The target is small ribosomal subunit protein bS20 from Spirochaetota.

Target sequence: MEGDLASKNLSAEKRHRQSERRRIHNKSVKSALRTCVKKLVNAVHEKDKTAAETYMRELTKQFDTAARKGIIKLNTAARKKSRMQKLVNTLMA

Starting nanobody, numbered sequentially: QLQLVESGGGLVQAGGSMRLSCAASRNIEYLELGWHRQAPGKQRELVAKIILDFPGYADSVKGRFTISRDNTKNTVYLQMNSLKVEDTAVYYCAALIMATGESYWGQGTQVTVSS

Folding the sequences together gives this model.
Amino acid sequence: MEGDLASKNLSAEKRHRQSERRRIHNKSVKSALRTCVKKLVNAVHEKDKTAAETYMRELTKQFDTAARKGIIKLNTAARKKSRMQKLVNTLMA
Amino acid sequence: QLQLVESGGGLVQAGGSMRLSCAASRNIEYLELGWHRQAPGKQRELVAKIILDFPGYADSVKGRFTISRDNTKNTVYLQMNSLKVEDTAVYYCAALIMATGESYWGQGTQVTVSS
């Protein structure tokens, strides 16, 4: 049991460092999600069906993983995947 | 048959802003929509395009121009900010049915940017 003041200060600092690392990681994951959206959008604009299908699968995996880890909300991931699939479908028609 | 009618062009000073509109005769929701321009003595070039709510831009206009659409009004827009003399051209609205490759074009609207 960390009962003295010095031990509580060290425990508080450790919690702060862990919280900060989590914040930075979540920001990095959200940036990666934006990147995979950009890749898919570009593939559709370039009319590259093979790249679009590949990037749609990767986007789905990354958004599902981020939602499972609580980095984004389940509804947010579902809406984005649906919008991106709709975009891919305009190309695949 | 799809008809496109551009409007909003005219004369503007460099550094100024202008918004172009393109009214379509029917539903545009699943079309690729775009703005192209042709300056005197030059080939027509893509300026901006949009598929659903996902735009793409030519490098020369990134950060200055914004394409958008209102599906309820069957209208696509081009907001042009920080205009340069080099932006002087006839601007054409275009629509593409991506599945068939069919394309449709408006008659164009003149944009003139004075120094």
């Amino acid at each position: 049991m960390e009962g003295d003041l010095a031990s509580k200060n060290l425990s508080a600092e450790k919690r702060h460092r862990q919280s900060e690392r989590r914040r930075i990681h979540n920001k990095s994951v959200k940036s990666a999600l934006r990147t995979c959206v950009k890749k898919l959008v570009n593939a559709v604009h370039e009319k590259d069906k093979t790249a679009a299908e590949t990037y749609m699968r990767e986007l789905t995996k990354q958004f599902d993983t981020a939602a499972r880890k609580g980095i984004i909300k389940l509804n947010t991931a579902a809406r984005k995947k649906s919008r991106m699939q709709k975009l891919v479908n305009t190309l695949m028609a | 048959q799809l008809q496109l009618v551009e409007s909003g062009g005219g004369l503007v000073q460099a550094g100024g802003s202008m918004r172009l509109s393109c009214a379509a005769s029917r539903n545009i929701e699943y079309l690729e929509l775009g703005w192209h321009r042709q300056a005197p003595g030059k080939q027509r070039e893509l300026v901006a395009k949009i598929i659903l709510d996902f735009p793409g831009y030519a490098d020369s206009v990134k950060g200055r121009f914004t394409i958008s659409r209102d599906n309820t009004k069957n209208t696509v827009y081009l907001q042009m900010n920080s205009l340069k003399v080099e932006d002087t051209a006839v601007y054409y609205c275009a629509a593409l049915i991506m599945a068939t490759g069919e394309s449709y074009w408006g008659q164009g609207t003149q944009v003139t940017v004075s120094s």

Every structure and binding outcome here comes from computation, with no experimental measurement behind it.

Variant 1 is D53E+A99R, and predicted binding moves upward. The binder's Glu53 keeps the salt bridge that Asp53 makes with target Arg83, while Arg99 rests against target Ala93, which Ala99 only grazes. That added contact may explain the gain, though neither substitution is tested alone. This variant becomes the incumbent, the design on which new substitutions are made.

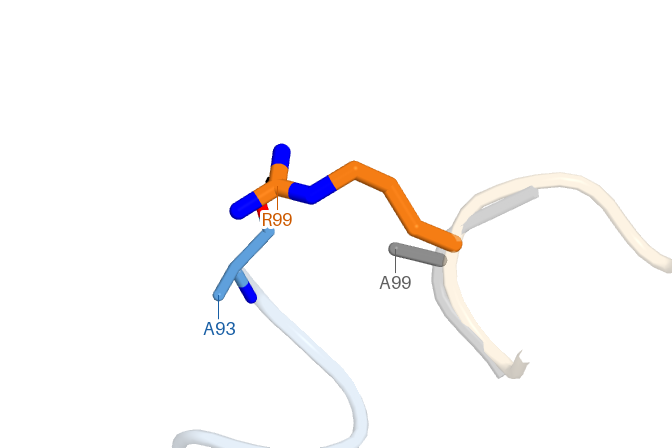
A99R beside target Ala93, with the old side chain gray, the new one orange and the target blue. Only one of the repeated predictions is pictured each time, with dashes for its possible hydrogen bonds; only those that persist from model to model count as bonds in the text.

In variant 2, E53Y+F54L appears to compromise modelled binding severely, leaving no reliable pose. Tyrosine cannot form the salt bridge to target Arg83, and leucine replaces a ring that lies against target Val41, Met84 and Leu87. Either loss could be responsible, and the incumbent stands.

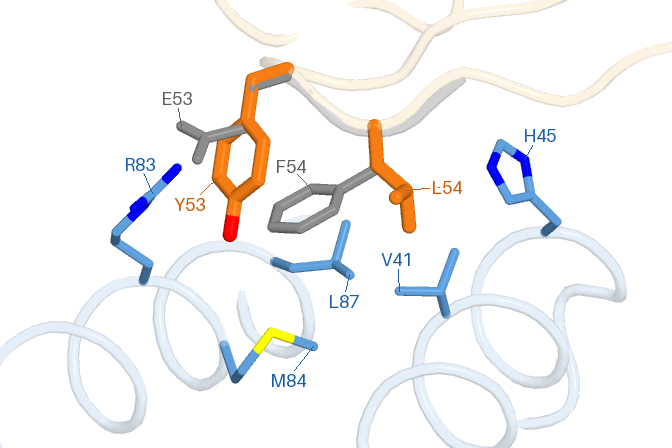
E53Y+F54L overlaid on the earlier pose, with target Val41, His45, Arg83, Met84 and Leu87.

Variant 3, I51L+R99M, is predicted to strongly disfavor complex formation and is dropped. The incumbent's Ile51 sits against target His45, Leu87 and Thr90, and its Arg99 against target Ala93. Leucine branches differently and methionine lacks arginine's charge, but without a dependable pose the cause stays open.

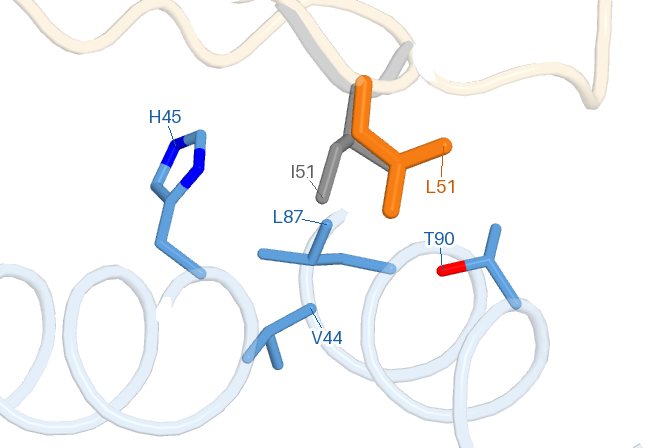
I51L overlaid on the earlier pose, with target Val44, His45, Leu87 and Thr90.

For variant 4, E32R+K49Q, predicted binding turns sharply downward, and the incumbent stays. The binder's Glu32 pairs with target Lys47, so arginine plausibly turns attraction into repulsion. Glutamine removes the binder's Lys49 charge from beside that same lysine, but may also lose its hydrogen bond to the target's His45 backbone. No trustworthy pose emerges.

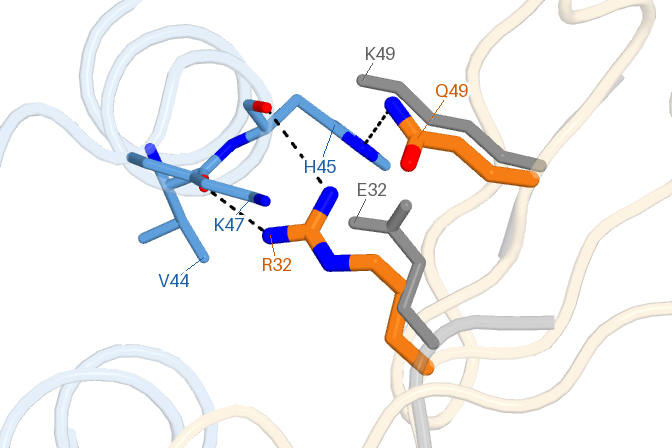
E32R+K49Q with target Val44, His45 and Lys47.

By the calculation, variant 5, L52V+M98D, appears to weaken binding greatly and is set aside without a settled pose. Valine shortens a side chain that reaches target Lys86, Leu87 and Thr90. Aspartate puts a charge where methionine meets target Lys47, Thr90 and Leu91, probably a poor trade for nonpolar contact despite the nearby lysine.

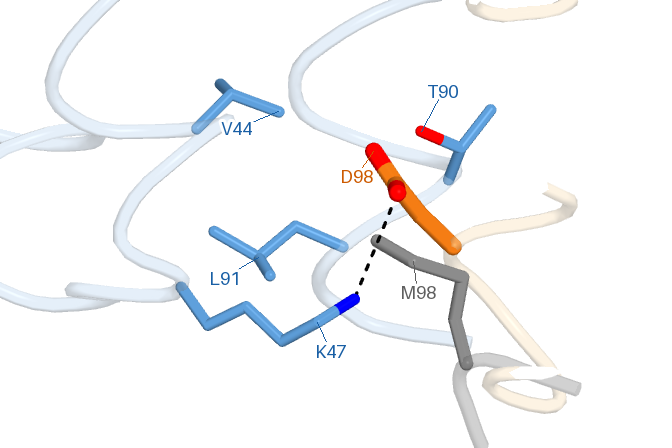
M98D with target Val44, Lys47, Thr90 and Leu91.

Variant 6, F54L+P55M, is expected to disfavor the complex heavily and is discarded. The binder again gives up its ring against target Val41, Met84 and Leu87, and cannot be placed with confidence. Its Pro55 only brushes target His45, although proline's rigidity may help shape the loop.

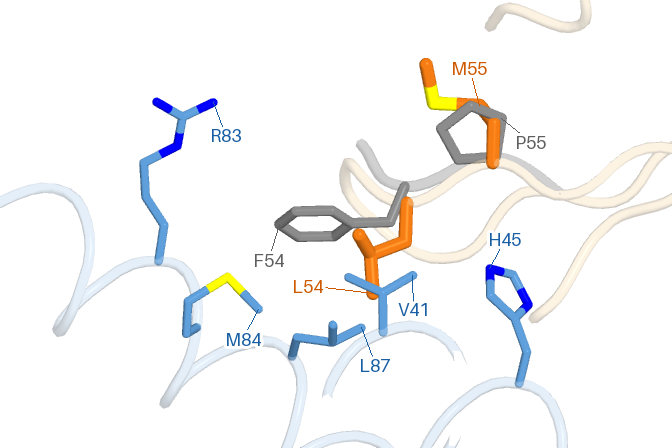
F54L+P55M overlaid on the earlier pose, with target Val41, His45, Met84 and Leu87.

Variant 7 is Y30F+R99F, and predicted binding falls steeply, leaving the incumbent in place. The binder's Tyr30 hardly reaches target Lys86, and its Arg99 contacts only target Ala93. These modest contacts do not explain why no credible pose remains.

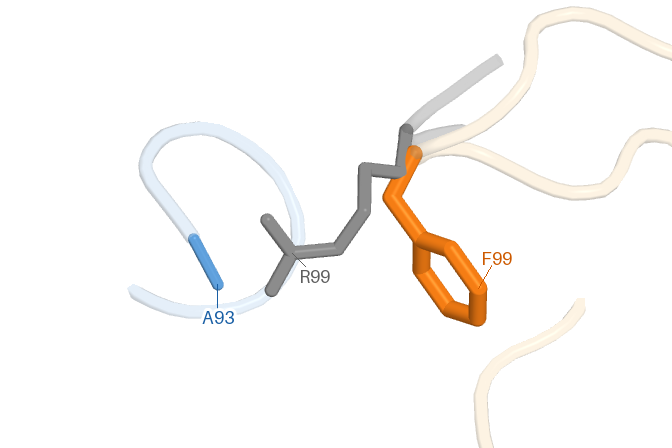
R99F overlaid on the earlier pose, with target Ala93.

As modelled, variant 8, E32D+I51L, appears to damage binding badly and is not kept. Aspartate retains the charge but may be too short to reach target Lys47, while leucine alters the shape presented to target His45, Leu87 and Thr90. Conservative as both substitutions look, the docking becomes uncertain.

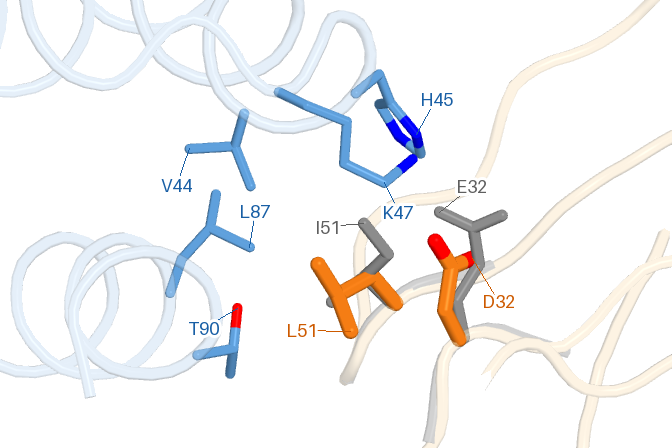
E32D+I51L overlaid on the earlier pose, with target Val44, His45, Lys47, Leu87 and Thr90.

Variant 9, F54I+L96I, makes the predicted complex much less favorable, with no firm pose, and is dropped. The binder's Leu96 only skims target Lys47, so suspicion falls more on position 54, where branched isoleucine may not cover target Val41, Met84 and Leu87 as a flat ring does.

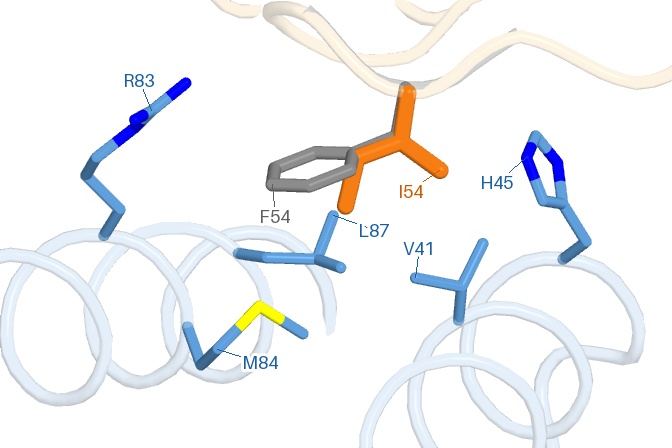
F54I overlaid on the earlier pose, with target Val41, His45, Met84 and Leu87.

With variant 10, Y30D+L52W, predicted binding heads far downward, and the incumbent holds. Aspartate could attract target Lys86, which the binder's Tyr30 scarcely touches. Tryptophan, however, may be too bulky for leucine's place against target Lys86, Leu87 and Thr90. No reliable pose is available to check either idea.

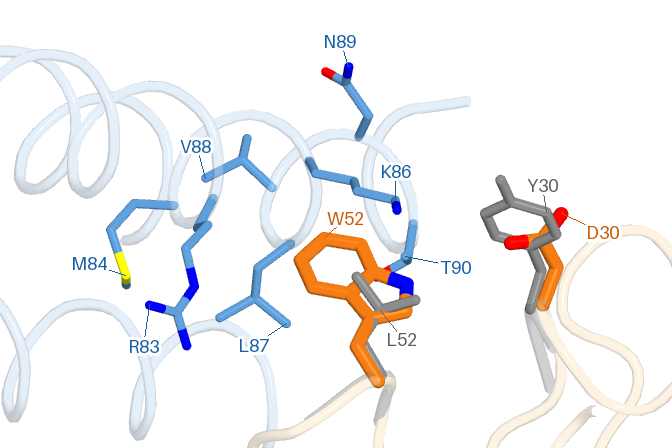
Y30D+L52W overlaid on the earlier pose, with target Arg83, Lys86, Leu87 and Thr90.

Per the prediction, variant 11, I51L+F54Y, appears to compromise binding severely and is set aside. Both original side chains lean on target Leu87, and the new pair yields no convincing pose. Tyrosine keeps the ring but may push a hydroxyl into a nonpolar patch, though I51L could equally be responsible.

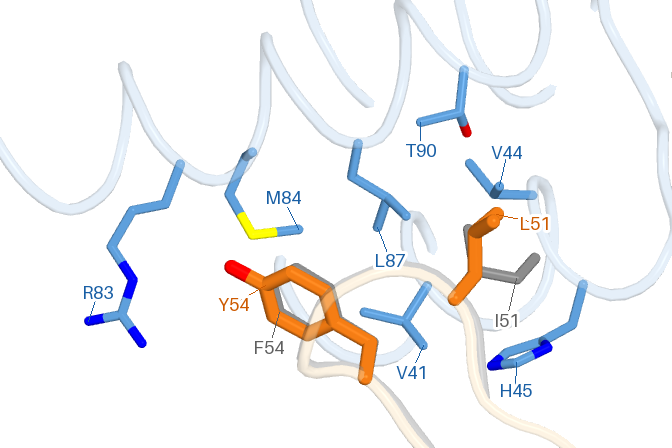
I51L+F54Y overlaid on the earlier pose, with target Val41, His45, Met84, Leu87 and Thr90.

Variant 12, K49L+F54W, is computed to strongly disfavor association and is discarded with its pose unresolved. Leucine cannot reproduce a lysine side chain's hydrogen bond to the target's His45 backbone, and tryptophan may overfill the space beside target Val41, Met84 and Leu87.

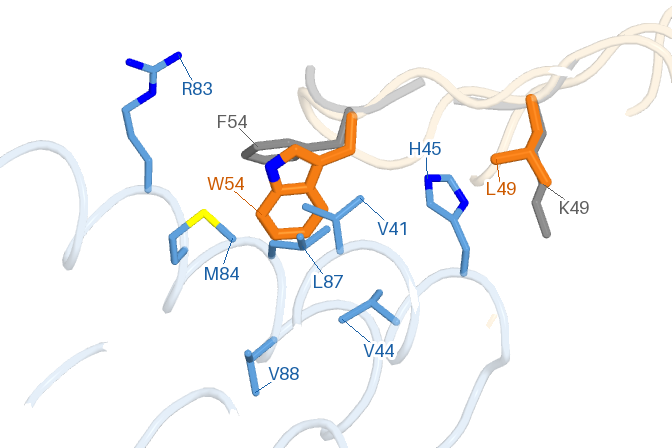
K49L+F54W overlaid on the earlier pose, with target Val41, Val44, His45, Met84 and Leu87.

Variant 13 is I28V+G56Y, and predicted binding rises. The binder's Tyr56 lies against target His45, which Gly56 barely reaches, while position 28 has no lasting target contact before or after. A ring against histidine is the likelier source of the gain, though it is not isolated. Both substitutions enter the incumbent.

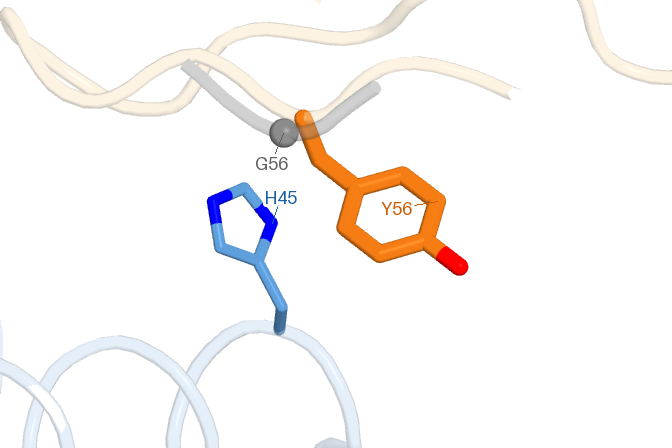
G56Y with target His45.

In variant 14, I51V+L96E appears to boost modelled binding. The binder's Glu96 turns a glancing contact with target Lys47 into a salt bridge, joining the one from Glu32. Its smaller Val51 still meets target His45, Leu87 and Thr90, and its Met98 gains contact with target Val44. Charge pairing and adjusted packing may both contribute, and this variant becomes the incumbent.

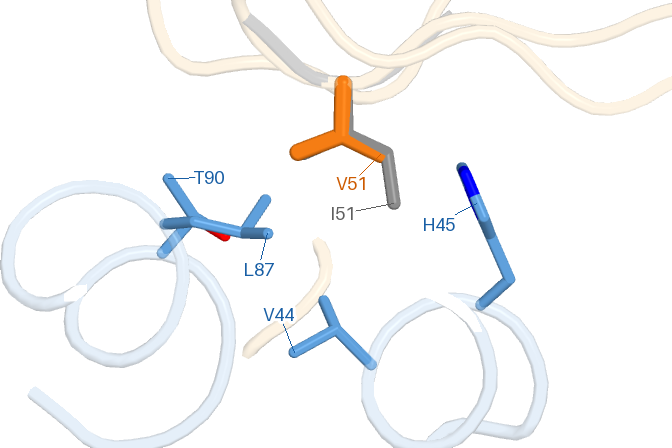
I51V with target Val44, His45, Leu87 and Thr90.

Variant 15, L52G+R99N, is expected to disfavor complex formation greatly and is not kept. Glycine removes the side chain that covers target Lys86, Leu87 and Thr90. The incumbent's Arg99 now also hydrogen bonds to the target's Ala93 backbone, probably beyond asparagine's reach. No dependable pose results.

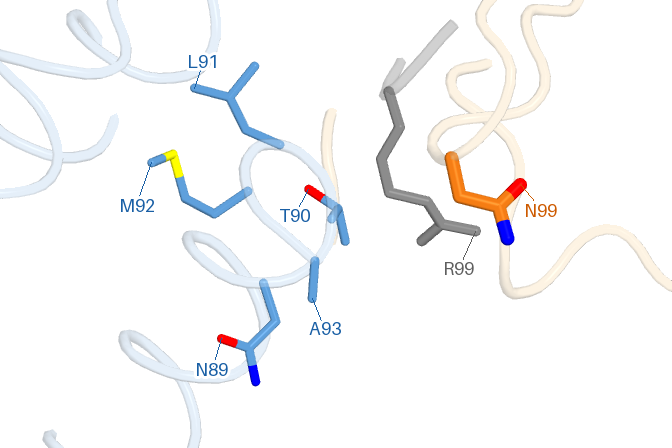
R99N overlaid on the earlier pose, with target Asn89 through Ala93.

For variant 16, Y56H+R99Y, predicted binding moves sharply downward, so the incumbent stays. The binder docks differently: position 56 loses target His45 and finds no steady partner, while position 99 leaves target Ala93 for Leu33 and Arg34. The new contacts apparently cannot make up for the old arrangement.

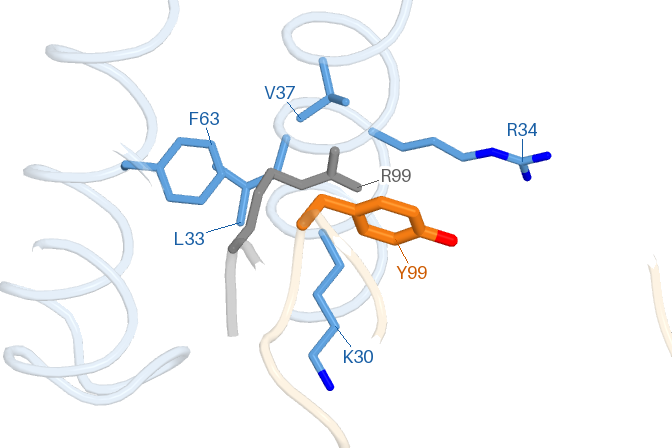
R99Y with the old binder overlaid on the new pose, showing target Lys30, Leu33, Arg34, Val37 and Phe63.

By the calculation, variant 17, Y56D+G101R, appears to weaken binding greatly and is dropped. The pose changes here too, with the binder's Asp56 forming a salt bridge to target Arg34 in place of tyrosine's contact with target His45. Position 101 has no steady target contact either way. A new salt bridge evidently need not mean a better interface.

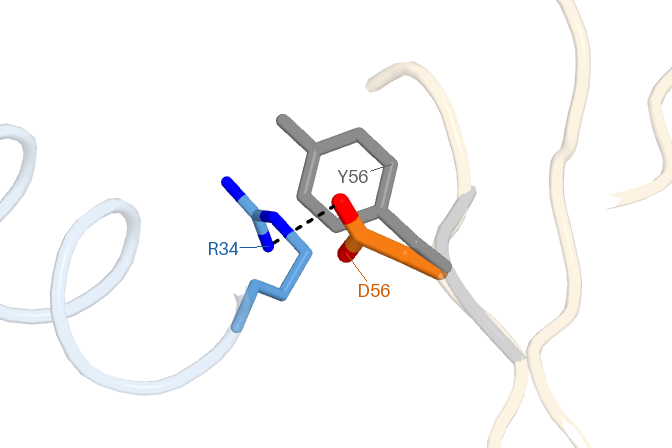
Y56D with the old binder overlaid on the new pose, showing target Arg34.

The best design is variant 14, carrying I28V+I51V+D53E+G56Y+L96E+A99R. Its interface is confidently modelled, and its predicted binding is far better than the starting nanobody's.

Final sequence: QLQLVESGGGLVQAGGSMRLSCAASRNVEYLELGWHRQAPGKQRELVAKIVLEFPYYADSVKGRFTISRDNTKNTVYLQMNSLKVEDTAVYYCAAEIMRTGESYWGQGTQVTVSS

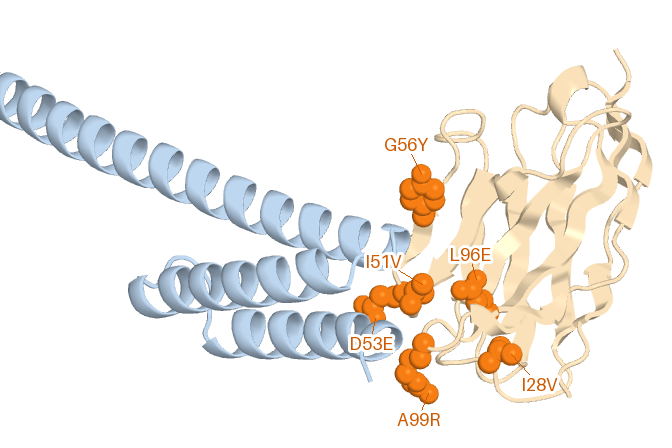
The whole final complex, with the target pale blue, the binder pale orange and side chains that differ from the start as orange spheres.

The predictions favor a binder that fits nonpolar side chains closely against the target's helices. In CDR2, that means Phe54 on target Val41, Met84 and Leu87, with Leu52 and a beta-branched residue at 51 sharing target Leu87 and Thr90. In CDR3, Met98 extends the patch to target Val44 and Leu91.

Around this core, they favor binder glutamates at 32 and 96 for target Lys47, and an acid at 53 for target Arg83. Target His45 takes the binder's Tyr56 ring, a hydrogen bond from Lys49 and backbone hydrogen bonds with Phe54 and Pro55. A long hydrogen bond donor, the binder's Arg99, suits target Ala93.

They argue against replacing the binder's Phe54, even with another aromatic, resizing Leu52, putting leucine at 51 or aspartate at 98, and giving up Glu32, Lys49, Tyr56 or Arg99. Because every substitution comes paired with another, these cautions are inferences, best supported where losses recur with different partners, as at Phe54 and Arg99. Overall, the predictions favor preserving the shape of the nonpolar core while building its glancing neighbors into full contacts.